Student: A tryptophan sits in a loop at this binding site, big, flat and greasy. The target is an Immunity 53 family protein from the PVC group, and the starting binder is an antibody Fv, a VH paired with a VL.
Target sequence: MEELKKLQKWYEDQCNGDWEHQYGVSINTLDNPGWTVMIDLNDTPLNNKQFETVAEGVGEKSIPESNNWIECKIENNQFVGVGGPDKLERIIEIFLNWANNTNL
Starting VH and VL: VH: EVQLVESGAEVKKPGSSVKVSCKASGGTFLVYTFSWVRQAPGQGLEWMGGIIFIFLTANYAQKFQGRVTITADRSTSTVYMELSGLRSEDTAVYYCARGSRISHPRWITLWGRGTLVTVSS VL: QSVLTQPPSASGTPGQRVTISCSGSSSFDERAHIYWYQQLPGTAPKLLIYRDNQRPSGVPDRFSGSKSGTSASLAISGLRSEDEADYYCATVDYREKANVFGGGTKLTVL

Computed backbone of the complex, before any changes:
Amino acid sequence: MEELKKLQKWYEDQCNGDWEHQYGVSINTLDNPGWTVMIDLNDTPLNNKQFETVAEGVGEKSIPESNNWIECKIENNQFVGVGGPDKLERIIEIFLNWANNTNL
Amino acid sequence: EVQLVESGAEVKKPGSSVKVSCKASGGTFLVYTFSWVRQAPGQGLEWMGGIIFIFLTANYAQKFQGRVTITADRSTSTVYMELSGLRSEDTAVYYCARGSRISHPRWITLWGRGTLVTVSS
Amino acid sequence: QSVLTQPPSASGTPGQRVTISCSGSSSFDERAHIYWYQQLPGTAPKLLIYRDNQRPSGVPDRFSGSKSGTSASLAISGLRSEDEADYYCATVDYREKANVFGGGTKLTVL
């Protein structure tokens, strides 16, 4: 709940009559049940900001058919968050903590 | 620009193995599946198998089960296909392809240029 | 072999409308979507139609797809010489978790 309002505010802050016509935020479901949250960082203060990858239950340590998995990283100038069916709020929280925590 | 670039053409002897690589660049890959598709000269497209990139889990067409191994290196965004027990019928162009987002192999949205593997004595 | 059946060839003259059929065996799930790929001579395939009748960005609207049950059609209106290519229908077999391609149709523009 609170995390969604913060994401809306972040998006609103990027809108300047130009950015929102080229870039944006997408939230989608996955067939392997789960969520993606993909956020363009181009021409935002987050562009080139270092992000420490979050990864649990993925790669060689993945458990087939497990719902308990999440990964967040920067890939091609985009925040890419993915996770199991109950991970949407956690992905948003990870993004927002990163976006706000390094206001230097 | 999203690109899939397969390793170079190879000539192999019957009974040997081949391992083809596919380097992915210029986009996001974490959320996608990848497939290998081959095409023998003058023939149609044949799906060999695929891999879910985030989980590194692969599945194979029944025809190739036991002969093909598909793997990936997440740190280099590279997908591999190894085919063993090569026969002349395995002479084909081998395509790397990107499928839909994290799911079972779905429709293919992006193709590499392909690489020729020739099996001859 | 593929369980999707296509005619091996089709032909037309510039300006005509051509259809290419794609028939699935009765064992296919009627809910499965059909995809079409175009392969120009000497090139890799490219996605032409997805989910039965959807066009990716950059595909002209003279290409259209339709599906009824396990049968599908690709239609090309206003045929042009650059449309001379091989066309493949494809689907996903959910039980086998596999992509399935039709045998392909060679379209000749006369």
What does the antibody put against that tryptophan?

Tutor: It is the target's W69, and two CDR-H2 residues pack on it, VH I54 and VH F55. Both also touch the target's V58. Nearby, VH V31 in CDR-H1 packs on target M38 and V82, and VH R74 forms a salt bridge with target E71. In CDR-H3, VH R101 packs on target L30, while VH R106 forms a salt bridge with target D31. Numbering simply runs along each chain. The complexes are computer models and the verdicts on binding are computed from them; nothing here is a laboratory measurement.

Student: Start beside the tryptophan, then. Does the VH I54->V mutation make the binder bind the target better?

Tutor: No, predicted binding stays about the same, so the starting design remains the reference. I54 packs on target V58 and W69 and shares a backbone-to-backbone hydrogen bond with G59. V54 keeps V58 and the hydrogen bond but loses W69, probably because valine is one carbon shorter. It is still greasy, which may be why the change costs so little.

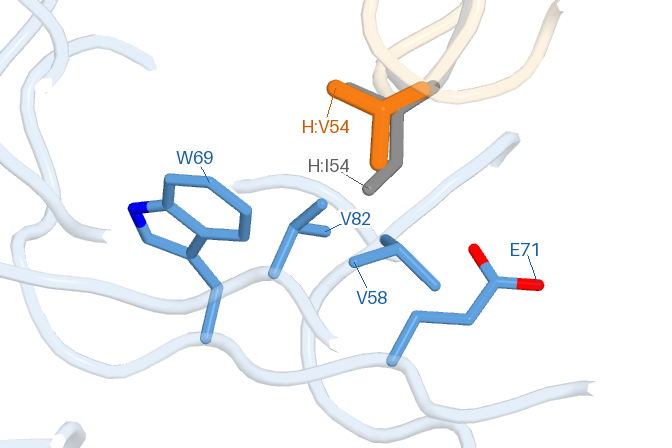
VH I54->V, with the old side chain in gray and the new one in orange, beside the target's V58, W69, E71 and V82 in blue. Here and below, any dashes link polar atoms that lie close in one sampled model; the text counts only contacts that most of the models share.

Student: Now CDR-H1 and CDR-H3 together. Does the VH F29->L/R101->L mutant bind less well than the reference?

Tutor: No, it is predicted to bind better, and it becomes the reference. F29 had a backbone hydrogen bond to target E75, and L29 has no steady contact. R101 packed only on target L30; L101 packs on L30 and N32 and adds a backbone-to-backbone hydrogen bond with D31. A greasy side chain plausibly suits L30 better than a charged one, but the two mutations came together, so neither can claim the gain.

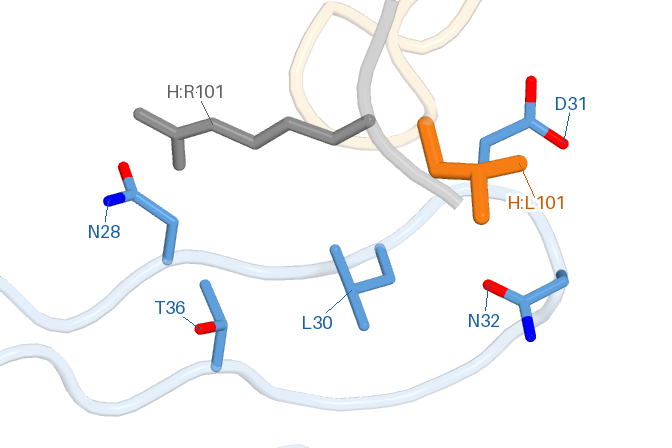
VH R101->L near the target's N28, L30, D31, N32 and T36.

Student: What is your verdict on VH L101->M: a help, a hindrance, or neither?

Tutor: A help, by prediction, and this time a single mutation accounts for it. M101 is carried forward in the reference. The contacts don't explain the gain: leucine and methionine both pack on target L30 and N32, and both keep the backbone hydrogen bond with D31. Methionine's longer, more flexible chain may simply fill the space better.

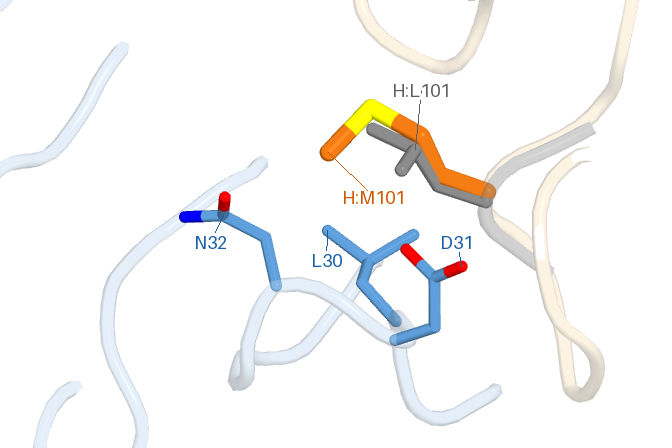
VH L101->M beside the target's L30, D31 and N32.

Student: After the VH V31->I/M101->L/I102->L mutations, is binding to the target going down?

Tutor: Yes, it is predicted to go down, and the reference stays. I31 holds the same target residues as V31, L30 and M38. L101 keeps its backbone hydrogen bond with D31 but no longer packs on L30 or N32. L102 keeps I102's contact with N28 and adds L30. The lost packing at 101 is a reasonable suspect, though three mutations arrived at once.

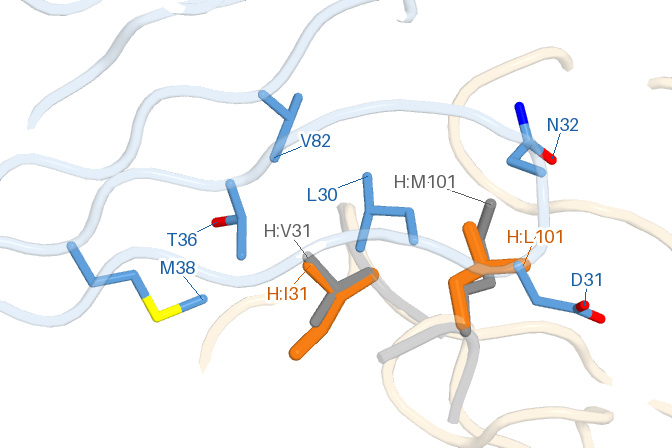
VH M101->L and V31->I near the target's L30, D31, N32, T36, M38 and V82.

Student: Leave position 31 alone and bring in the light chain. Does VH M101->L/I102->L with VL E96->L bind better?

Tutor: No, it is predicted to bind worse, so the reference is unchanged. L101 still packs on target L30 but loses N32. L102 trades I102's contact with N28 for one with L30, and neighbouring VH S103 loses a backbone hydrogen bond with T29. VL E96, in CDR-L3, has no steady target contact before or after. The thinner CDR-H3 contacts fit the drop without showing which mutation causes it.

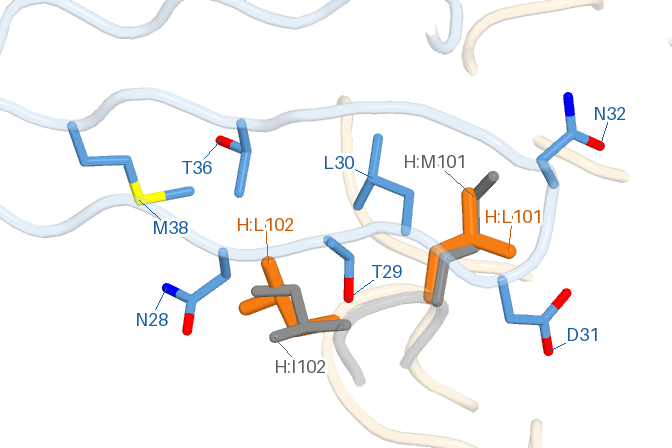
VH M101->L and I102->L near the target's N28, T29, L30, D31, N32, T36 and M38.

Student: And VH V31->I alone: does that mutant bind less well than the reference?

Tutor: No, it is predicted to bind just as well, but not better, so it isn't adopted. V31 packs on target L30 and M38, and I31 keeps only M38. Both side chains are greasy and branched, and close in size, which probably explains the small effect.

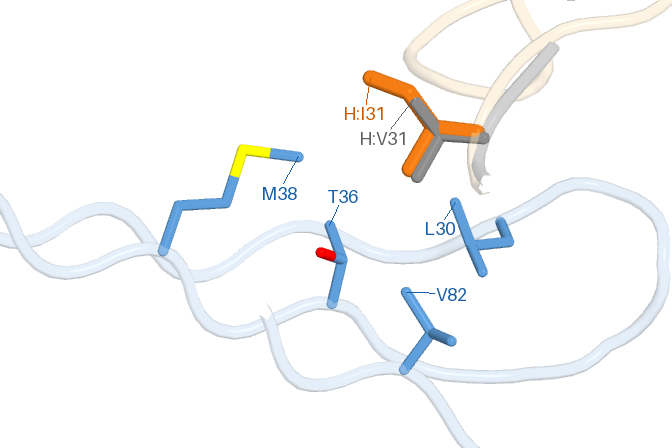
VH V31->I beside the target's L30, T36, M38 and V82.

Student: Your verdict on VH V31->I paired with VL E96->L: help, hindrance, or neither?

Tutor: Neither, according to the prediction, and the reference stays. I31 again keeps target M38 and gives up L30. At VL 96, neither the glutamate nor the leucine has a steady target contact, so a swap there has little to act on.

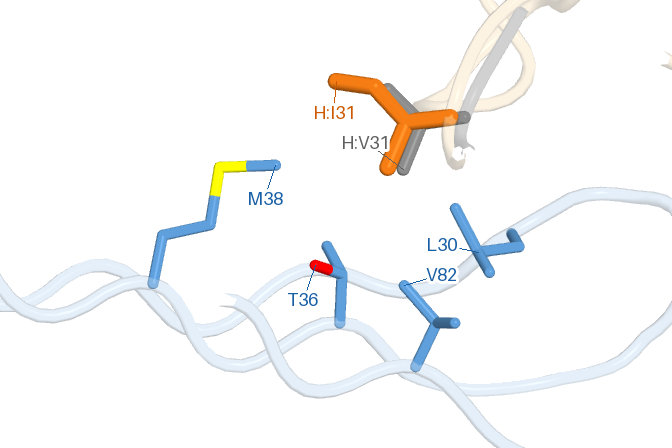
VH V31->I, from the mutant that also carries VL E96->L, beside the target's L30, T36, M38 and V82.

Student: Next, VH V31->I/I102->L/P105->S. Is binding going down after these?

Tutor: No, it is predicted to go up, and all three mutations enter the reference. I31 keeps M38, L102 keeps N28, and S105 loses the slight contact P105 had with target D31. The one gain is nearby, where the side chain of VH S103 now hydrogen-bonds to the backbone of T29. V31->I did nothing alone, so the benefit probably lies in the other two or in the combination. I102->L had appeared only in weaker mutants, but always alongside M101->L.

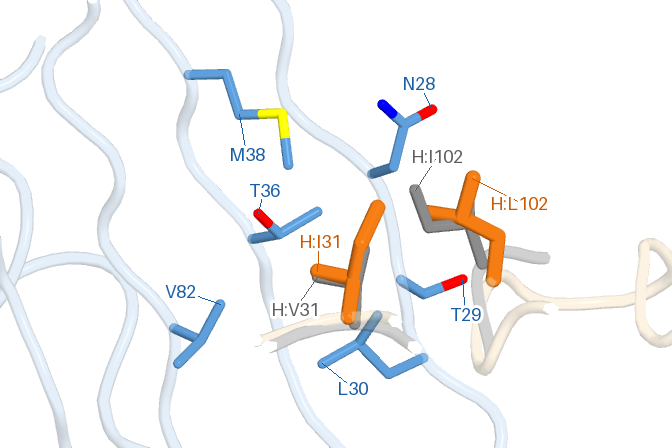
VH I102->L and V31->I near the target's N28, T29, L30, T36, M38 and V82.

Student: Does VH T33->V/F53->Y/M101->L make the binder bind better?

Tutor: No, predicted binding stays about the same, and M101 stays in the reference. Positions 33 and 53 have no steady target contact before or after. L101 keeps the backbone hydrogen bond with D31 but stops packing on L30 and N32, and VH F55 loses V58. The contacts suggest a loss that the prediction doesn't show; perhaps the other two mutations compensate.

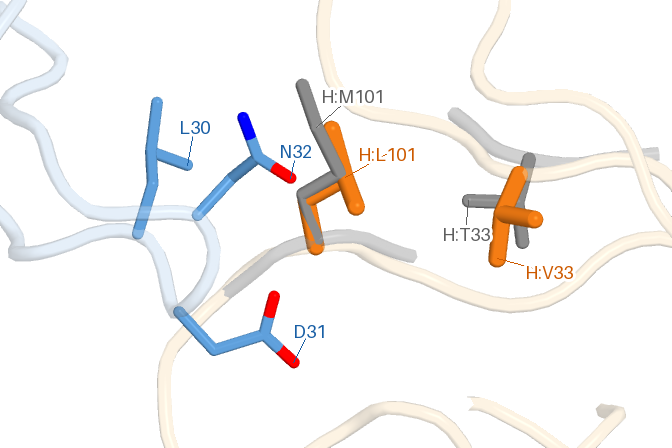
VH M101->L and T33->V near the target's L30, D31 and N32.

Student: Does the VH T28->V/F55->L/L56->I mutant bind less well than the reference?

Tutor: No, the prediction has it level, so the reference stands. V28 loses T28's hydrogen bond to target E75 and its packing on V80. L55 drops N32 but keeps V58, S62 and W69, and I56 keeps G59 while losing E60. New contacts appear too, including a hydrogen bond from VL K97 to N32, and these may balance the losses. Leucine at 55 is still greasy enough to sit on W69.

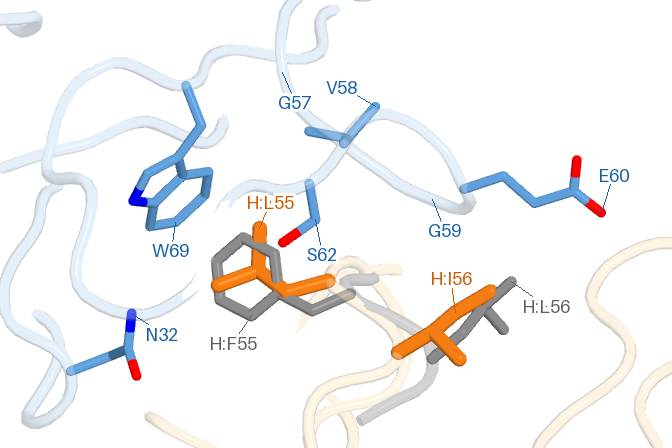
VH F55->L and L56->I near the target's N32, G57, V58, G59, E60, S62 and W69.

Student: What about more polar groups there? VH I54->T/F55->Y: help, hindrance, or neither?

Tutor: A hindrance, and a large one by prediction; the reference is kept. T54 retains all of I54's listed contacts. Y55 gains hydrogen bonds to target N32 and W69 but no longer packs on V58 or S62. Putting polar groups into a greasy patch probably costs more than the new hydrogen bonds return, though the pair can't be separated.

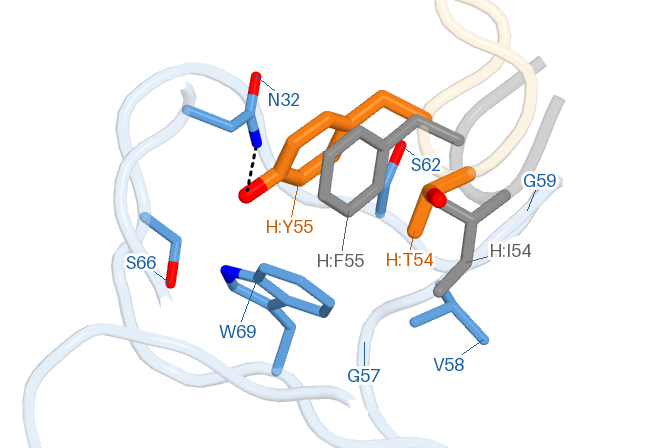
VH I54->T and F55->Y near the target's N32, G57, V58, G59, S62, S66 and W69.

Student: Then something larger at 54. With VH G27->R/I54->Y/L102->M, is binding going down?

Tutor: Yes, far down in the prediction, and the reference stays. Y54 packs on target V58, W69, E71 and V82, more residues than I54 reached, yet it loses the backbone hydrogen bond with G59. F55 also loses V58 and its backbone hydrogen bond to S62. R27 packs on N76, and M102 keeps N28. The bulk of tyrosine may disturb CDR-H2, but the other two mutations could contribute.

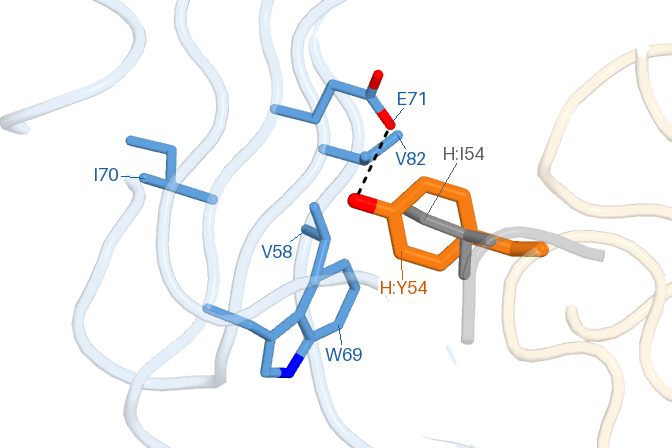
VH I54->Y near the target's V58, W69, I70, E71 and V82.

Student: Does VH M101->D/S103->G with VL F28->Y bind better?

Tutor: No, it is predicted to bind worse, and nothing is carried forward. D101 has no steady target contact, whereas M101 packed on L30 and N32. G103 has no side chain to hydrogen-bond with T29, and VH R106 loses its salt bridge with D31. VL 28 has no steady contact either way. An aspartate placed near the target's own D31 probably meets like-charge repulsion.

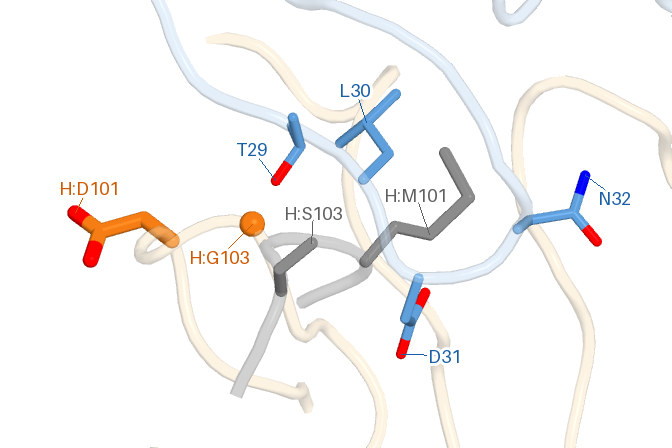
VH M101->D and S103->G near the target's T29, L30, D31 and N32.

Student: Does the VH I31->R/T57->G mutant bind less well than the reference?

Tutor: Yes, far less well by prediction, so I31 and T57 stay. R31 still packs on target M38 and adds T36, so counting neighbours would mislead here. The likelier problem is a charged side chain where a greasy one sat. T57 only grazed S62, and G57 has no steady contact, so it looks the lesser suspect.

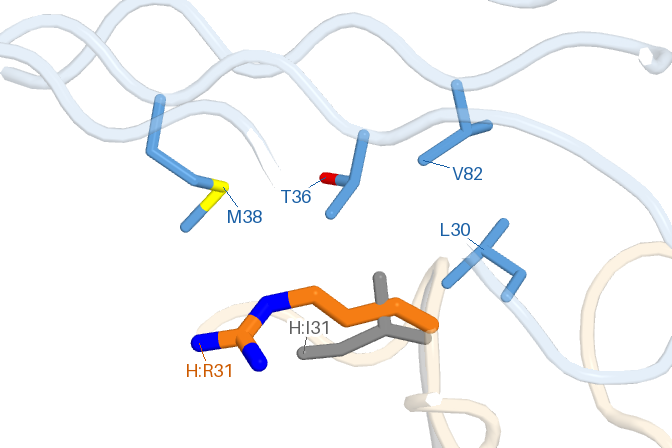
VH I31->R near the target's L30, T36, M38 and V82.

Student: Last one, VH I31->V/M101->D: help, hindrance, or neither?

Tutor: A hindrance, with a large predicted loss, and the reference holds. V31 packs on target T36 and M38, so that side looks sound. D101 again loses L30, N32 and the backbone hydrogen bond with D31, while S103 loses hydrogen bonds with T29. Since valine and isoleucine came out level at 31 earlier, D101 is the likelier cause, with its charge close to D31.

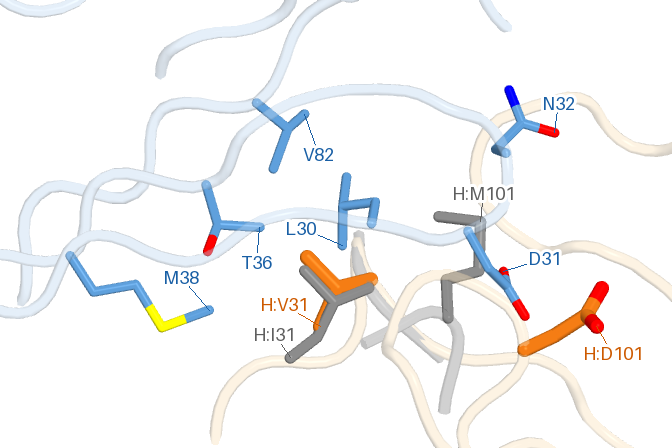
VH I31->V and M101->D near the target's L30, D31, N32, T36, M38 and V82.

Student: So which design finishes as the best?

Tutor: The VH V31->I/I102->L/P105->S mutant, which also carries L29 and M101 from earlier. It is predicted to bind far better than the starting design.
Final VH and VL: VH: EVQLVESGAEVKKPGSSVKVSCKASGGTLLIYTFSWVRQAPGQGLEWMGGIIFIFLTANYAQKFQGRVTITADRSTSTVYMELSGLRSEDTAVYYCARGSMLSHSRWITLWGRGTLVTVSS VL: QSVLTQPPSASGTPGQRVTISCSGSSSFDERAHIYWYQQLPGTAPKLLIYRDNQRPSGVPDRFSGSKSGTSASLAISGLRSEDEADYYCATVDYREKANVFGGGTKLTVL

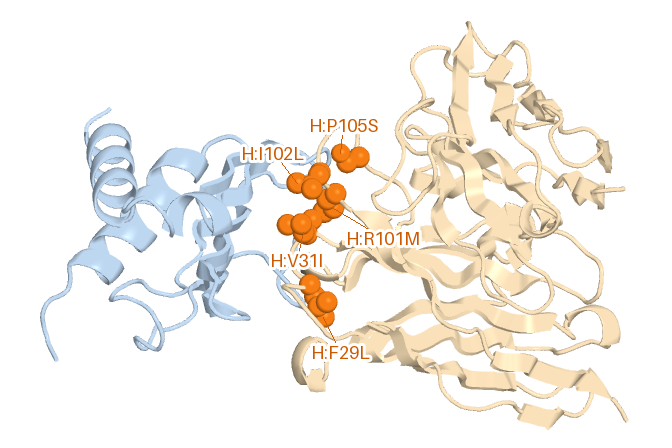
The whole final complex, target in pale blue and binder in pale orange, with the side chains that differ from the start as orange spheres.

Student: What does this target want from a binder?

Tutor: The predictions favor a heavy chain that puts greasy side chains on the target's greasy spots. At VH 54 and 55, facing V58 and W69, isoleucine and phenylalanine serve well; valine at 54 holds level, as does leucine at 55 in company. Threonine and tyrosine there appear only in mutants that fall far behind. At VH 31, near M38, valine or isoleucine suits, and arginine is best avoided.

At VH 101, beside L30 and N32, methionine is favored. Leucine is weaker in the direct comparison, though it held level in one combination, and aspartate sits in two losing mutants. At VH 102, leucine belongs to the best design, but its own share is unproven. Keep S103 for its hydrogen bonds with T29, and keep the opposite charges paired: R106 with D31, R74 with E71. Neither arginine was ever mutated, so their value is inferred from contacts. Above all, judge a mutation by whether its chemistry suits its neighbours, because extra contacts alone did not rescue a poor match.